# Antibody loops against succinate dehydrogenase assembly factor 2

The target is succinate dehydrogenase assembly factor 2 from Teredinibacter turnerae: MDINRLRWASRRGMLELDLVLLPFLENHFHSLNAEDQRFFETLLECEDQDLFNWFLRKNLPDDENLRRIVTIILSHTGLQDGR

The starting antibody Fv, numbered sequentially along each chain, is: VH: QVQLVQSGAEVKKPGSSVKVSCKASGYTISLYITHWVRQAPGQGLEWIGYIFLALGVTEYNQKFKDKATITADESTNTAYMELSSLRSEDTAVYYCARFGYNRAYWGQGTLVTVSS VL: DIQMTQSPSTLSASVGDRVTITCSASSSVDFVHWYQQKPGKAPKLLIYTTDKLQSGVPARFSGSGSGTEFTLTISSLQPDDFATYYCHQFNVSSSTFGQGTKVEVK

Modelled complex:
């Protein structure tokens, strides 16, 4: 998927999600290996309420691949409850 | 039920500062963006800025970045906006708000009157 | 910085009239929201994401548009509809309201 399509898919109707996904795409996506890049693309097909629960409520997804990419995103955005 | 309750009206002298509070109930304030909007008497709505505690992000309208300071306290579930160096043109009703994807929640507004 | 310009600024109308309010953006925006405000009250959301009716809002309200041009329409004005209306856009870095349109009795 090209970068413009990724940028479009990362823009959600909720600013809270935009603030997670867009900076990750711009700053970290290209440093992911090809497999994790594919997991990110798969993640963008998910519903906004699932993304909100995974990122902001930290109810990690059951799917192994989604769990991996969500965990990577959380580690880069400062959303981890390590403060 | 989602509710935003703001602190009471303030009367201030030019050059002073004011801090308006916005207490959220029915949700955890750190998980959502809290916006601040003002409305001068007889005028339209003007966006001031927002805070998103979950990411430690604040964003300001350039007009207000030297005037307003937006903060929040997760332990009291309360957002704040402080206005400095008040002038008569800062007289307005100040609102806090949360914009969901299909809903908007507004505080009741706080009138800040500068001079007179 | 996206500017939102509403037209008209003031509109005199009678009950039963079709009312159209326009909002022009200085550059393309993804969608626009519409608010109604009565004196002494906080704004009330009517239309979200350009054309979706908020729960509890009468079906006489509708929204349309794309790019830089958006409209709010009241198909048959009712007494409760005399108010000021604002269009609103926002993204991660900015939020802009139109200057408002006051709909008043003719």
């Amino acid at each position: 998927m090209d970068i413009n399509r990724l940028r479009w898919a990362s823009r959600r109707g909720m600013l809270e999600l935009d603030l997670v996904l867009l900076p990750f795409l711009e700053n970290h996506f290209h440093s992911l290996n090809a497999e994790d890049q594919r997991f990110f693309e798969t993640l963008l097909e998910c519903e906004d309420q699932d993304l909100f629960n995974w990122f902001l409520r930290k109810n990690l997804p059951d799917d192994e691949n989604l769990r991996r990419i969500v965990t990577i995103i959380l580690s880069h955005t400062g959303l981890q409850d390590g403060r | 039920q989602v509710q935003l309750v703001q602190s009471g009206a303030e009367v201030k002298k030019p050059g002073s500062s004011v801090k308006v509070s916005c207490k959220a109930s029915g949700y955890t304030i750190s998980l959502y963006i809290t916006h601040w909007v003002r409305q001068a008497p007889g005028q339209g709505l003007e966006w001031i800025g927002y805070i998103f505690l979950a990411l430690g992000v604040t964003e300001y309208n350039q007009k207000f970045k030297d005037k307003a300071t937006i903060t929040a306290d997760e332990s009291t579930n309360t957002a704040y906006m402080e206005l400095s160096s008040l002038r008569s043109e800062d007289t307005a009703v100040y609102y806090c708000a949360r914009f969901g994807y299909n809903r908007a929640y507004w505080g009741q507004g706080t009138l800040v009157t500068v001079s007179s | 910085d996206i500017q939102m310009t509403q037209s008209p600024s003031t509109l005199s109308a009678s009950v039963g009239d079709r009312v159209t309010i326009t909002c022009s953006a200085s550059s393309s925006v993804d969608f626009v929201h519409w608010y109604q405000q009565k004196p002494g009250k906080a704004p009330k959301l009517l239309i979200y994401t350009t054309d979706k009716l908020q729960s509890g809002v009468p079906a006489r309200f509708s929204g349309s548009g794309s790019g830089t041009e958006f409209t709010l329409t009241i198909s048959s004005l009712q007494p409760d509809d005399f108010a000021t209306y604002y269009c609103h856009q926002f993204n991660v870095s900015s939020s802009t309201f139109g200057q408002g349109t006051k709909v008043e009795v003719k």

Every structure and change in binding described here is predicted, not measured.

## The heavy-chain loops and light-chain CDR3

Round 1. Heavy-chain Tyr32 rests on target Phe52 and hydrogen-bonds to Arg57, while heavy-chain Leu55 meets target Leu19, Thr77 and Leu79. What happens with leucine in place of Tyr32 and glutamine in place of Leu55?

Result: The calculation strongly disfavors the pair, and the pose shifts. Leu32 cannot make the hydrogen bond, and Gln55 keeps only Leu19, bonding to its backbone. Both losses probably matter.

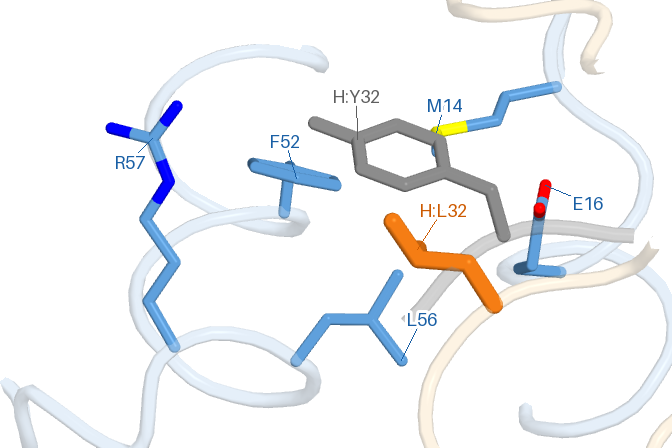
Leucine in place of heavy-chain Tyr32 near target Glu16, Phe52 and Arg57, with the old side chain gray, the new orange and the target blue. The close-ups each come from a single predicted structure, whose polar contacts are dashed; the discussion ignores those that don't recur across predictions.

Round 2. Light-chain Phe90 touches target Leu15, and light-chain Val92 touches Leu15, Asp18 and Leu19; heavy-chain Val57 has no steady partner. How about leucine in place of Phe90, isoleucine in place of Val92 and lysine in place of Val57?

Result: The set is favored and becomes the baseline. Both light-chain positions keep their contacts, Leu90 adds a backbone hydrogen bond to target Arg11, and Lys57 reaches Leu19. Fuller coverage of the target's leucines may explain the gain.

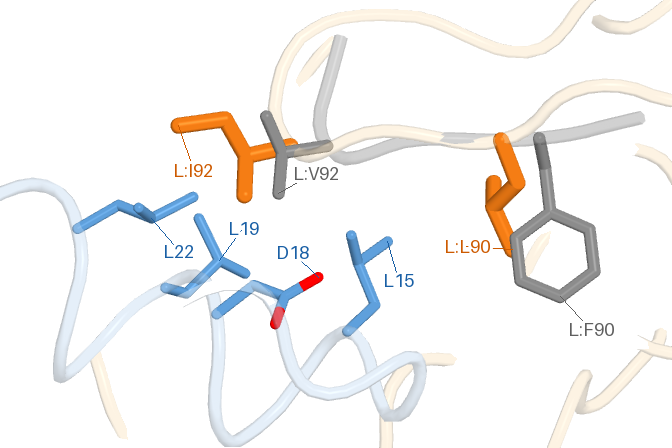
Light-chain Leu90 and Ile92 beside target Leu15, Asp18, Leu19 and Leu22.

Round 3. Heavy-chain Ile33 covers target Leu15, Glu16 and Leu19. Heavy-chain Leu53 and light-chain Leu90 make backbone hydrogen bonds to target Arg83 and Arg11, respectively. What of leucine in place of Ile33, phenylalanine in place of Leu53 and proline in place of Leu90?

Result: These edits are disfavored. Leu33 keeps its contacts, but both arginine bonds go: Phe53 merely leans on Arg83, and Pro90 only grazes Leu15. Proline may distort its loop.

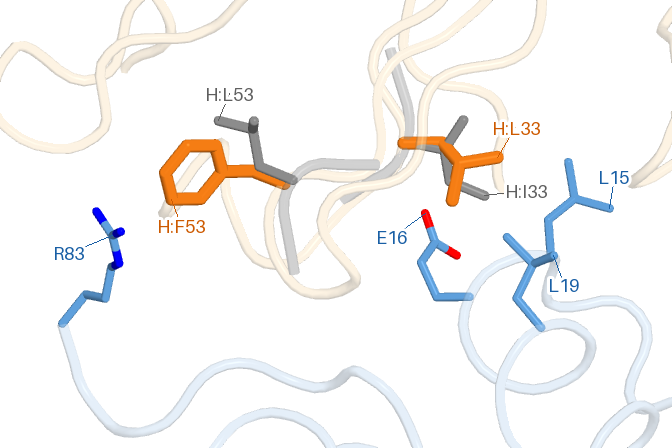
Heavy-chain Leu33 and Phe53 with target Leu15, Glu16, Leu19 and Arg83.

Round 4. Heavy-chain Ile33 also bonds to target Glu16 through its backbone, heavy-chain Gly100 has no lasting contact, and light-chain Phe31 lies against target Arg11 and Gly13. What follows from valine in place of Ile33, asparagine in place of Gly100 and aspartate in place of Phe31?

Result: The calculation favors all three together, so they join the baseline. Val33 releases Leu19 but keeps the backbone bond, Asn100 brushes Gly13 and Glu16, and Asp31 forms a salt bridge with Arg11. Heavy-chain Tyr101 also gains target Met14, so the benefit may be shared.

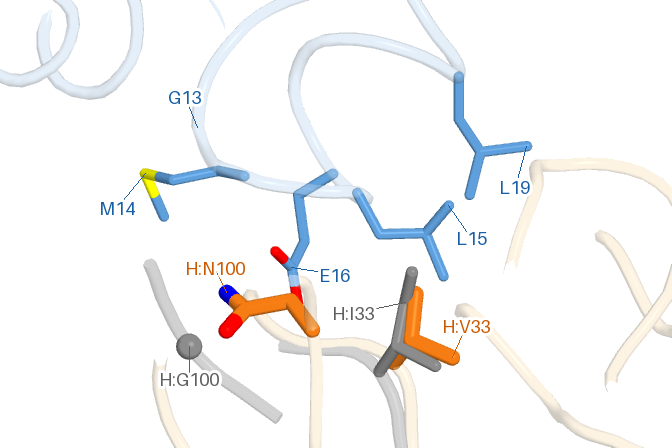
Heavy-chain Val33 and Asn100 near target Gly13, Leu15, Glu16 and Leu19.

## Around heavy-chain CDR1 and CDR2

Round 5. In the heavy chain, Leu31 meets target Leu56 and Arg57, Val33 meets Leu15 and Glu16, and Phe52 spans Glu16, Leu19 and Leu56. Can they take phenylalanine in place of Leu31, tyrosine in place of Val33 and methionine in place of Phe52?

Result: This is heavily disfavored, with no reliable placement of the antibody. Crowding by tyrosine or the loss of the flat ring at 52 could be responsible.

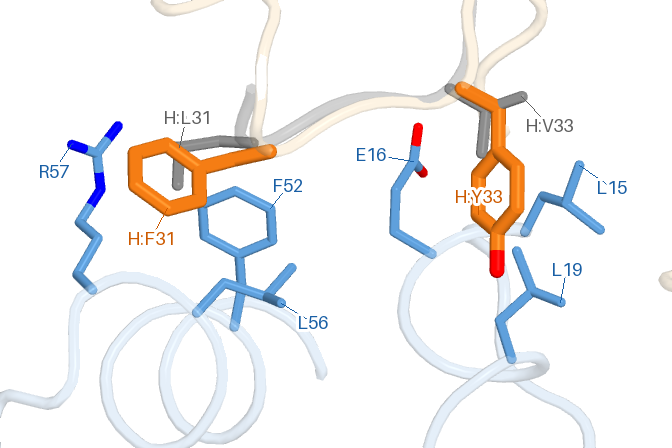
Heavy-chain Phe31 and Tyr33, overlaid on the earlier pose near target Leu15, Glu16, Leu56 and Arg57.

Round 6. Heavy-chain Leu31 and Phe52 both touch target Leu56. What about glutamate in place of Leu31 and tyrosine in place of Phe52?

Result: The pair is strongly disfavored, and the docking is uncertain. Putting a charge and a hydroxyl beside a leucine may cost too much in displaced water.

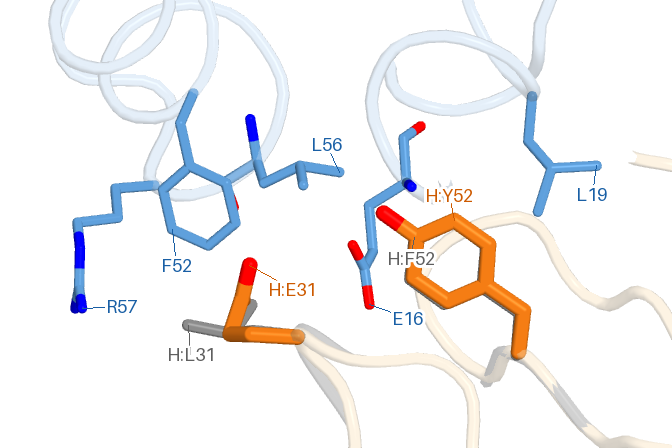
Heavy-chain Glu31 and Tyr52, overlaid on the earlier pose near target Glu16, Leu19, Leu56 and Arg57.

Round 7. Next to heavy-chain Leu31, the target's Leu56 is also grazed by heavy-chain Ala54, while light-chain Asp30 pairs with target Arg11. How does the design fare with tryptophan in place of Leu31, glutamine in place of Ala54 and tyrosine in place of Asp30?

Result: The calculation disfavors it. Gln54 bonds to the Leu56 backbone, but Trp31 trades Leu56 for target Phe52, and Tyr30 touches Arg11 without a salt bridge. The lost charge pairing may outweigh the new bond.

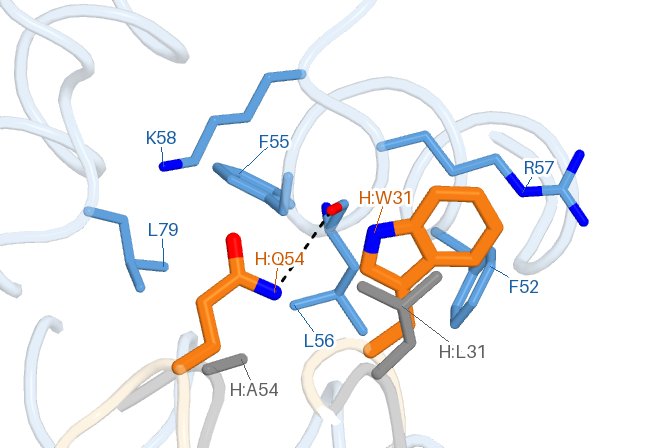
Heavy-chain Trp31 and Gln54 near target Phe52, Leu56, Arg57 and Leu79.

## Around the target's Arg11 and Leu19

Round 8. Heavy-chain His35 skims target Leu15, heavy-chain Tyr101 covers Gly13 and Met14, and light-chain Asp30 holds Arg11. What comes of glutamate in place of His35, arginine in place of Tyr101 and glutamine in place of Asp30?

Result: The set is sharply disfavored, and the antibody moves. Glu35 finds no partner, Gln30 turns to target Trp8, and both Arg11 salt bridges vanish. Arg101 lands near target Arg12, where like charges probably repel.

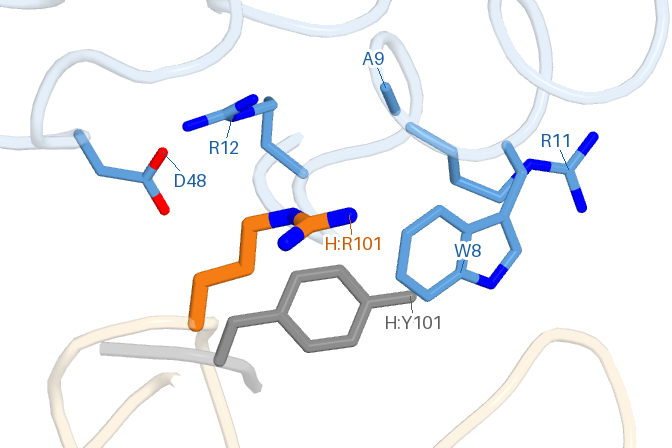
Arginine in place of heavy-chain Tyr101 near target Arg11 and Arg12, with the old binder overlaid on the new pose.

Round 9. Light-chain Ile92 touches target Leu15, Asp18, Leu19 and Leu22; heavy-chain Leu55 touches Leu19 and Leu79, and heavy-chain Leu31 touches Leu56 and Arg57. What about alanine in place of Ile92, isoleucine in place of Leu55 and tryptophan in place of Leu31?

Result: The calculation strongly disfavors this. Ala92 loses Leu15 and Leu22, Ile55 swaps Leu79 for Thr77, and Trp31 again gives up Leu56. Thinner hydrophobic packing is the likely cost.

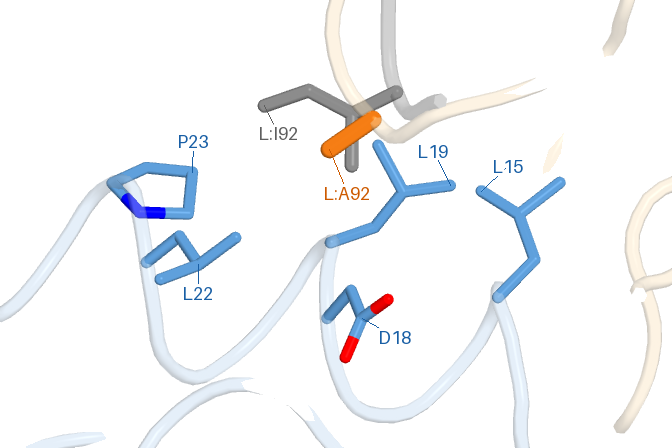
Light-chain Ala92 facing target Leu15, Asp18, Leu19 and Leu22.

Round 10. Heavy-chain Leu55 and Lys57 and light-chain Ile92 all rest on target Leu19. What happens with aspartate in place of Leu55, glutamine in place of Lys57 and threonine in place of Ile92?

Result: The combination is heavily disfavored and yields no dependable structure of the complex. These polar side chains probably make a poor cover for leucine.

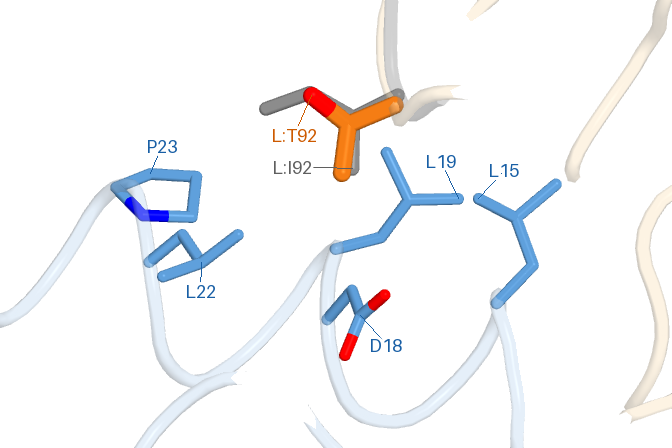
Light-chain Thr92, overlaid on the earlier pose near target Leu15, Leu19 and Leu22.

## In and around heavy-chain CDR3

Round 11. Neither heavy-chain Phe99 nor Arg103 steadily touches the target. What do leucine in place of Phe99 and asparagine in place of Arg103 do?

Result: The pair is favored and is carried into the baseline. Leu99 only brushes target Leu15 and Asn103 stays clear, but heavy-chain Asn100 now hydrogen-bonds to Glu16 and the Leu15 backbone. The loop may settle better, even though light-chain Asp31 loses its salt bridge.

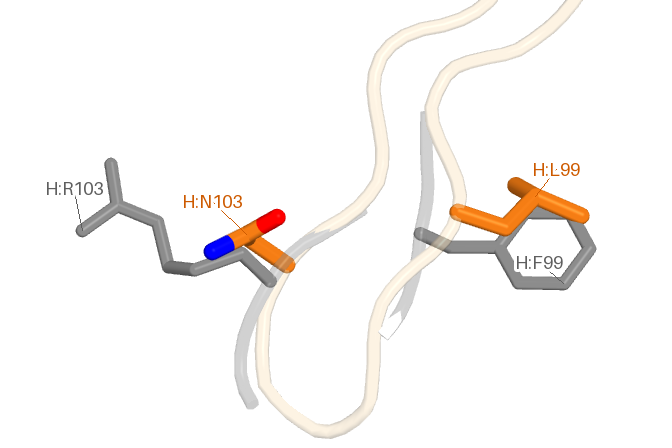
Heavy-chain Leu99 and Asn103, with no target residue close enough to draw.

Round 12. Heavy-chain Val33 and Asn100 both engage target Leu15 and Glu16, while heavy-chain Tyr101 covers Gly13 through Leu15 and hydrogen-bonds to Asp18. How about threonine in place of Val33, lysine in place of Asn100 and phenylalanine in place of Tyr101?

Result: The edits are strongly disfavored. Thr33 adds a bond to Glu16, but Lys100 and Phe101 retain only Met14. Losing the CDR3 hydrogen bonds probably dominates.

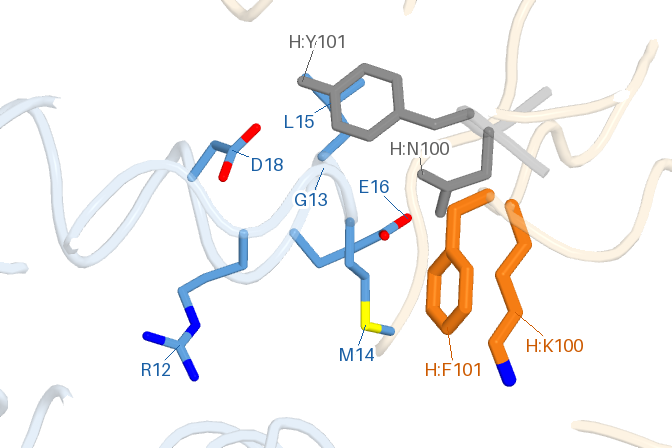
Heavy-chain Lys100 and Phe101 near target Met14, Leu15, Glu16 and Asp18.

Round 13. Heavy-chain Ile29 and Asn103 and light-chain Asp31 have no steady target contact. What of leucine in place of Ile29, proline in place of Asn103 and phenylalanine in place of Asp31?

Result: The calculation disfavors them. Phe31 reaches target Arg11, Arg12 and Gly13, while Leu29 and Pro103 stay clear. Heavy-chain Leu31 slips off Leu56 and Arg57, but the contacts give no clear explanation.

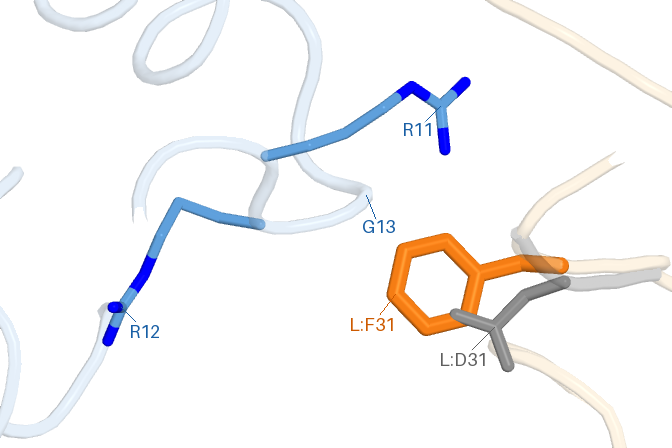
Phenylalanine in place of light-chain Asp31 near target Arg11, Arg12 and Gly13, with the old binder overlaid on the new pose.

Round 14. In the heavy chain, Tyr32 lies on target Glu16 and Phe52, Leu99 skims Leu15, and Tyr101 bonds to Asp18. What follows from asparagine in place of Tyr32, isoleucine in place of Leu99 and phenylalanine in place of Tyr101?

Result: This set is disfavored. Asn32 hardly reaches its partners, Ile99 has none, and Phe101 again lacks the Asp18 bond. Heavy-chain Asn100 also loses its bond to Leu15, suggesting a looser loop.

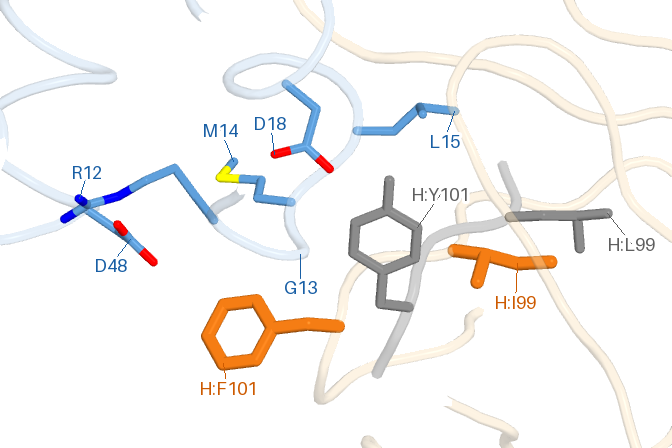
Heavy-chain Ile99 and Phe101 near target Gly13, Met14, Leu15 and Asp18.

## Facing the target's Glu16 and Leu19

Round 15. Heavy-chain Val33 and Phe52 both sit against target Glu16. What happens with glutamate in place of Val33 and tyrosine in place of Phe52?

Result: The calculation strongly disfavors the pair and settles on no trustworthy pose. Glu33 could repel Glu16, though Tyr52, shared with round 6, is also suspect.

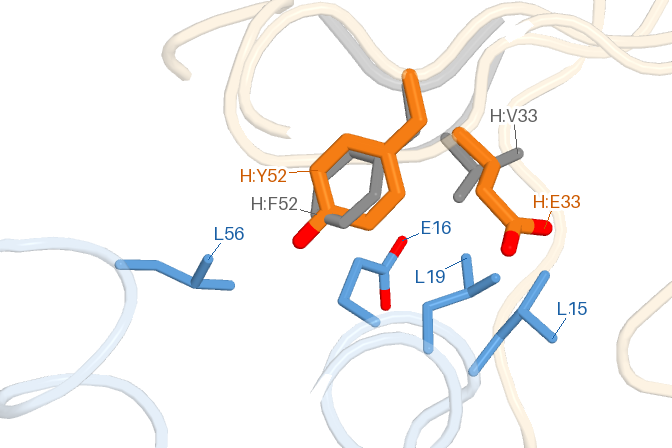
Heavy-chain Glu33 and Tyr52, overlaid on the earlier pose near target Leu15, Glu16, Leu19 and Leu56.

Round 16. Heavy-chain Tyr50 and light-chain Ile92 contact target Leu19, and heavy-chain Ala54 skims Leu56 and Leu79. How about aspartate in place of Tyr50, valine in place of Ala54 and histidine in place of Ile92?

Result: The set is heavily disfavored, leaving the placement uncertain. As in round 10, polar groups around Leu19 are a plausible cause.

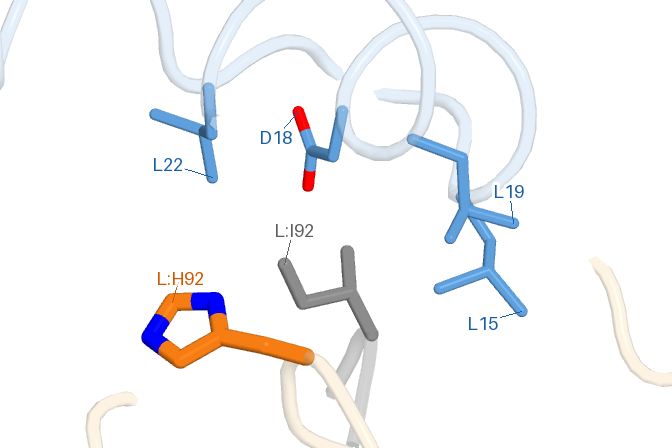
Light-chain His92, overlaid on the earlier pose near target Leu15, Asp18, Leu19 and Leu22.

## The whole interface

The best design carries the edits of rounds 2, 4 and 11, and the calculation strongly favors it over the start: VH: QVQLVQSGAEVKKPGSSVKVSCKASGYTISLYVTHWVRQAPGQGLEWIGYIFLALGKTEYNQKFKDKATITADESTNTAYMELSSLRSEDTAVYYCARLNYNNAYWGQGTLVTVSS VL: DIQMTQSPSTLSASVGDRVTITCSASSSVDDVHWYQQKPGKAPKLLIYTTDKLQSGVPARFSGSGSGTEFTLTISSLQPDDFATYYCHQLNISSSTFGQGTKVEVK

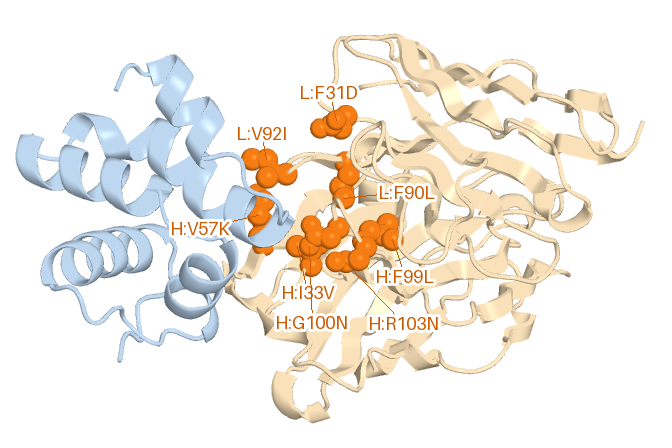
The final complex, with the target pale blue, the binder pale orange and side chains that differ from the start as orange spheres.

Because edits always come in groups, the preference at any one position is an inference. The predictions favor a largely nonpolar cover for target Leu15, Leu19, Leu22 and Leu56, supplied by heavy-chain Leu31, Val33, Tyr50, Phe52 and Leu55 and light-chain Leu90 and Ile92. Heavy-chain Tyr32 sets a ring against target Phe52, and heavy-chain Lys57 lends its long side chain to Leu19.

They also favor well-placed polar partners: heavy-chain Asn100 for target Glu16 and the Leu15 backbone, the hydroxyl of heavy-chain Tyr101 for Asp18, and an acid at light-chain 30 for Arg11. They weigh against short polar or acidic side chains on the leucine patch, bulky rings at heavy-chain 31 or 33, replacing heavy-chain Phe52, and positive charge near target Arg12.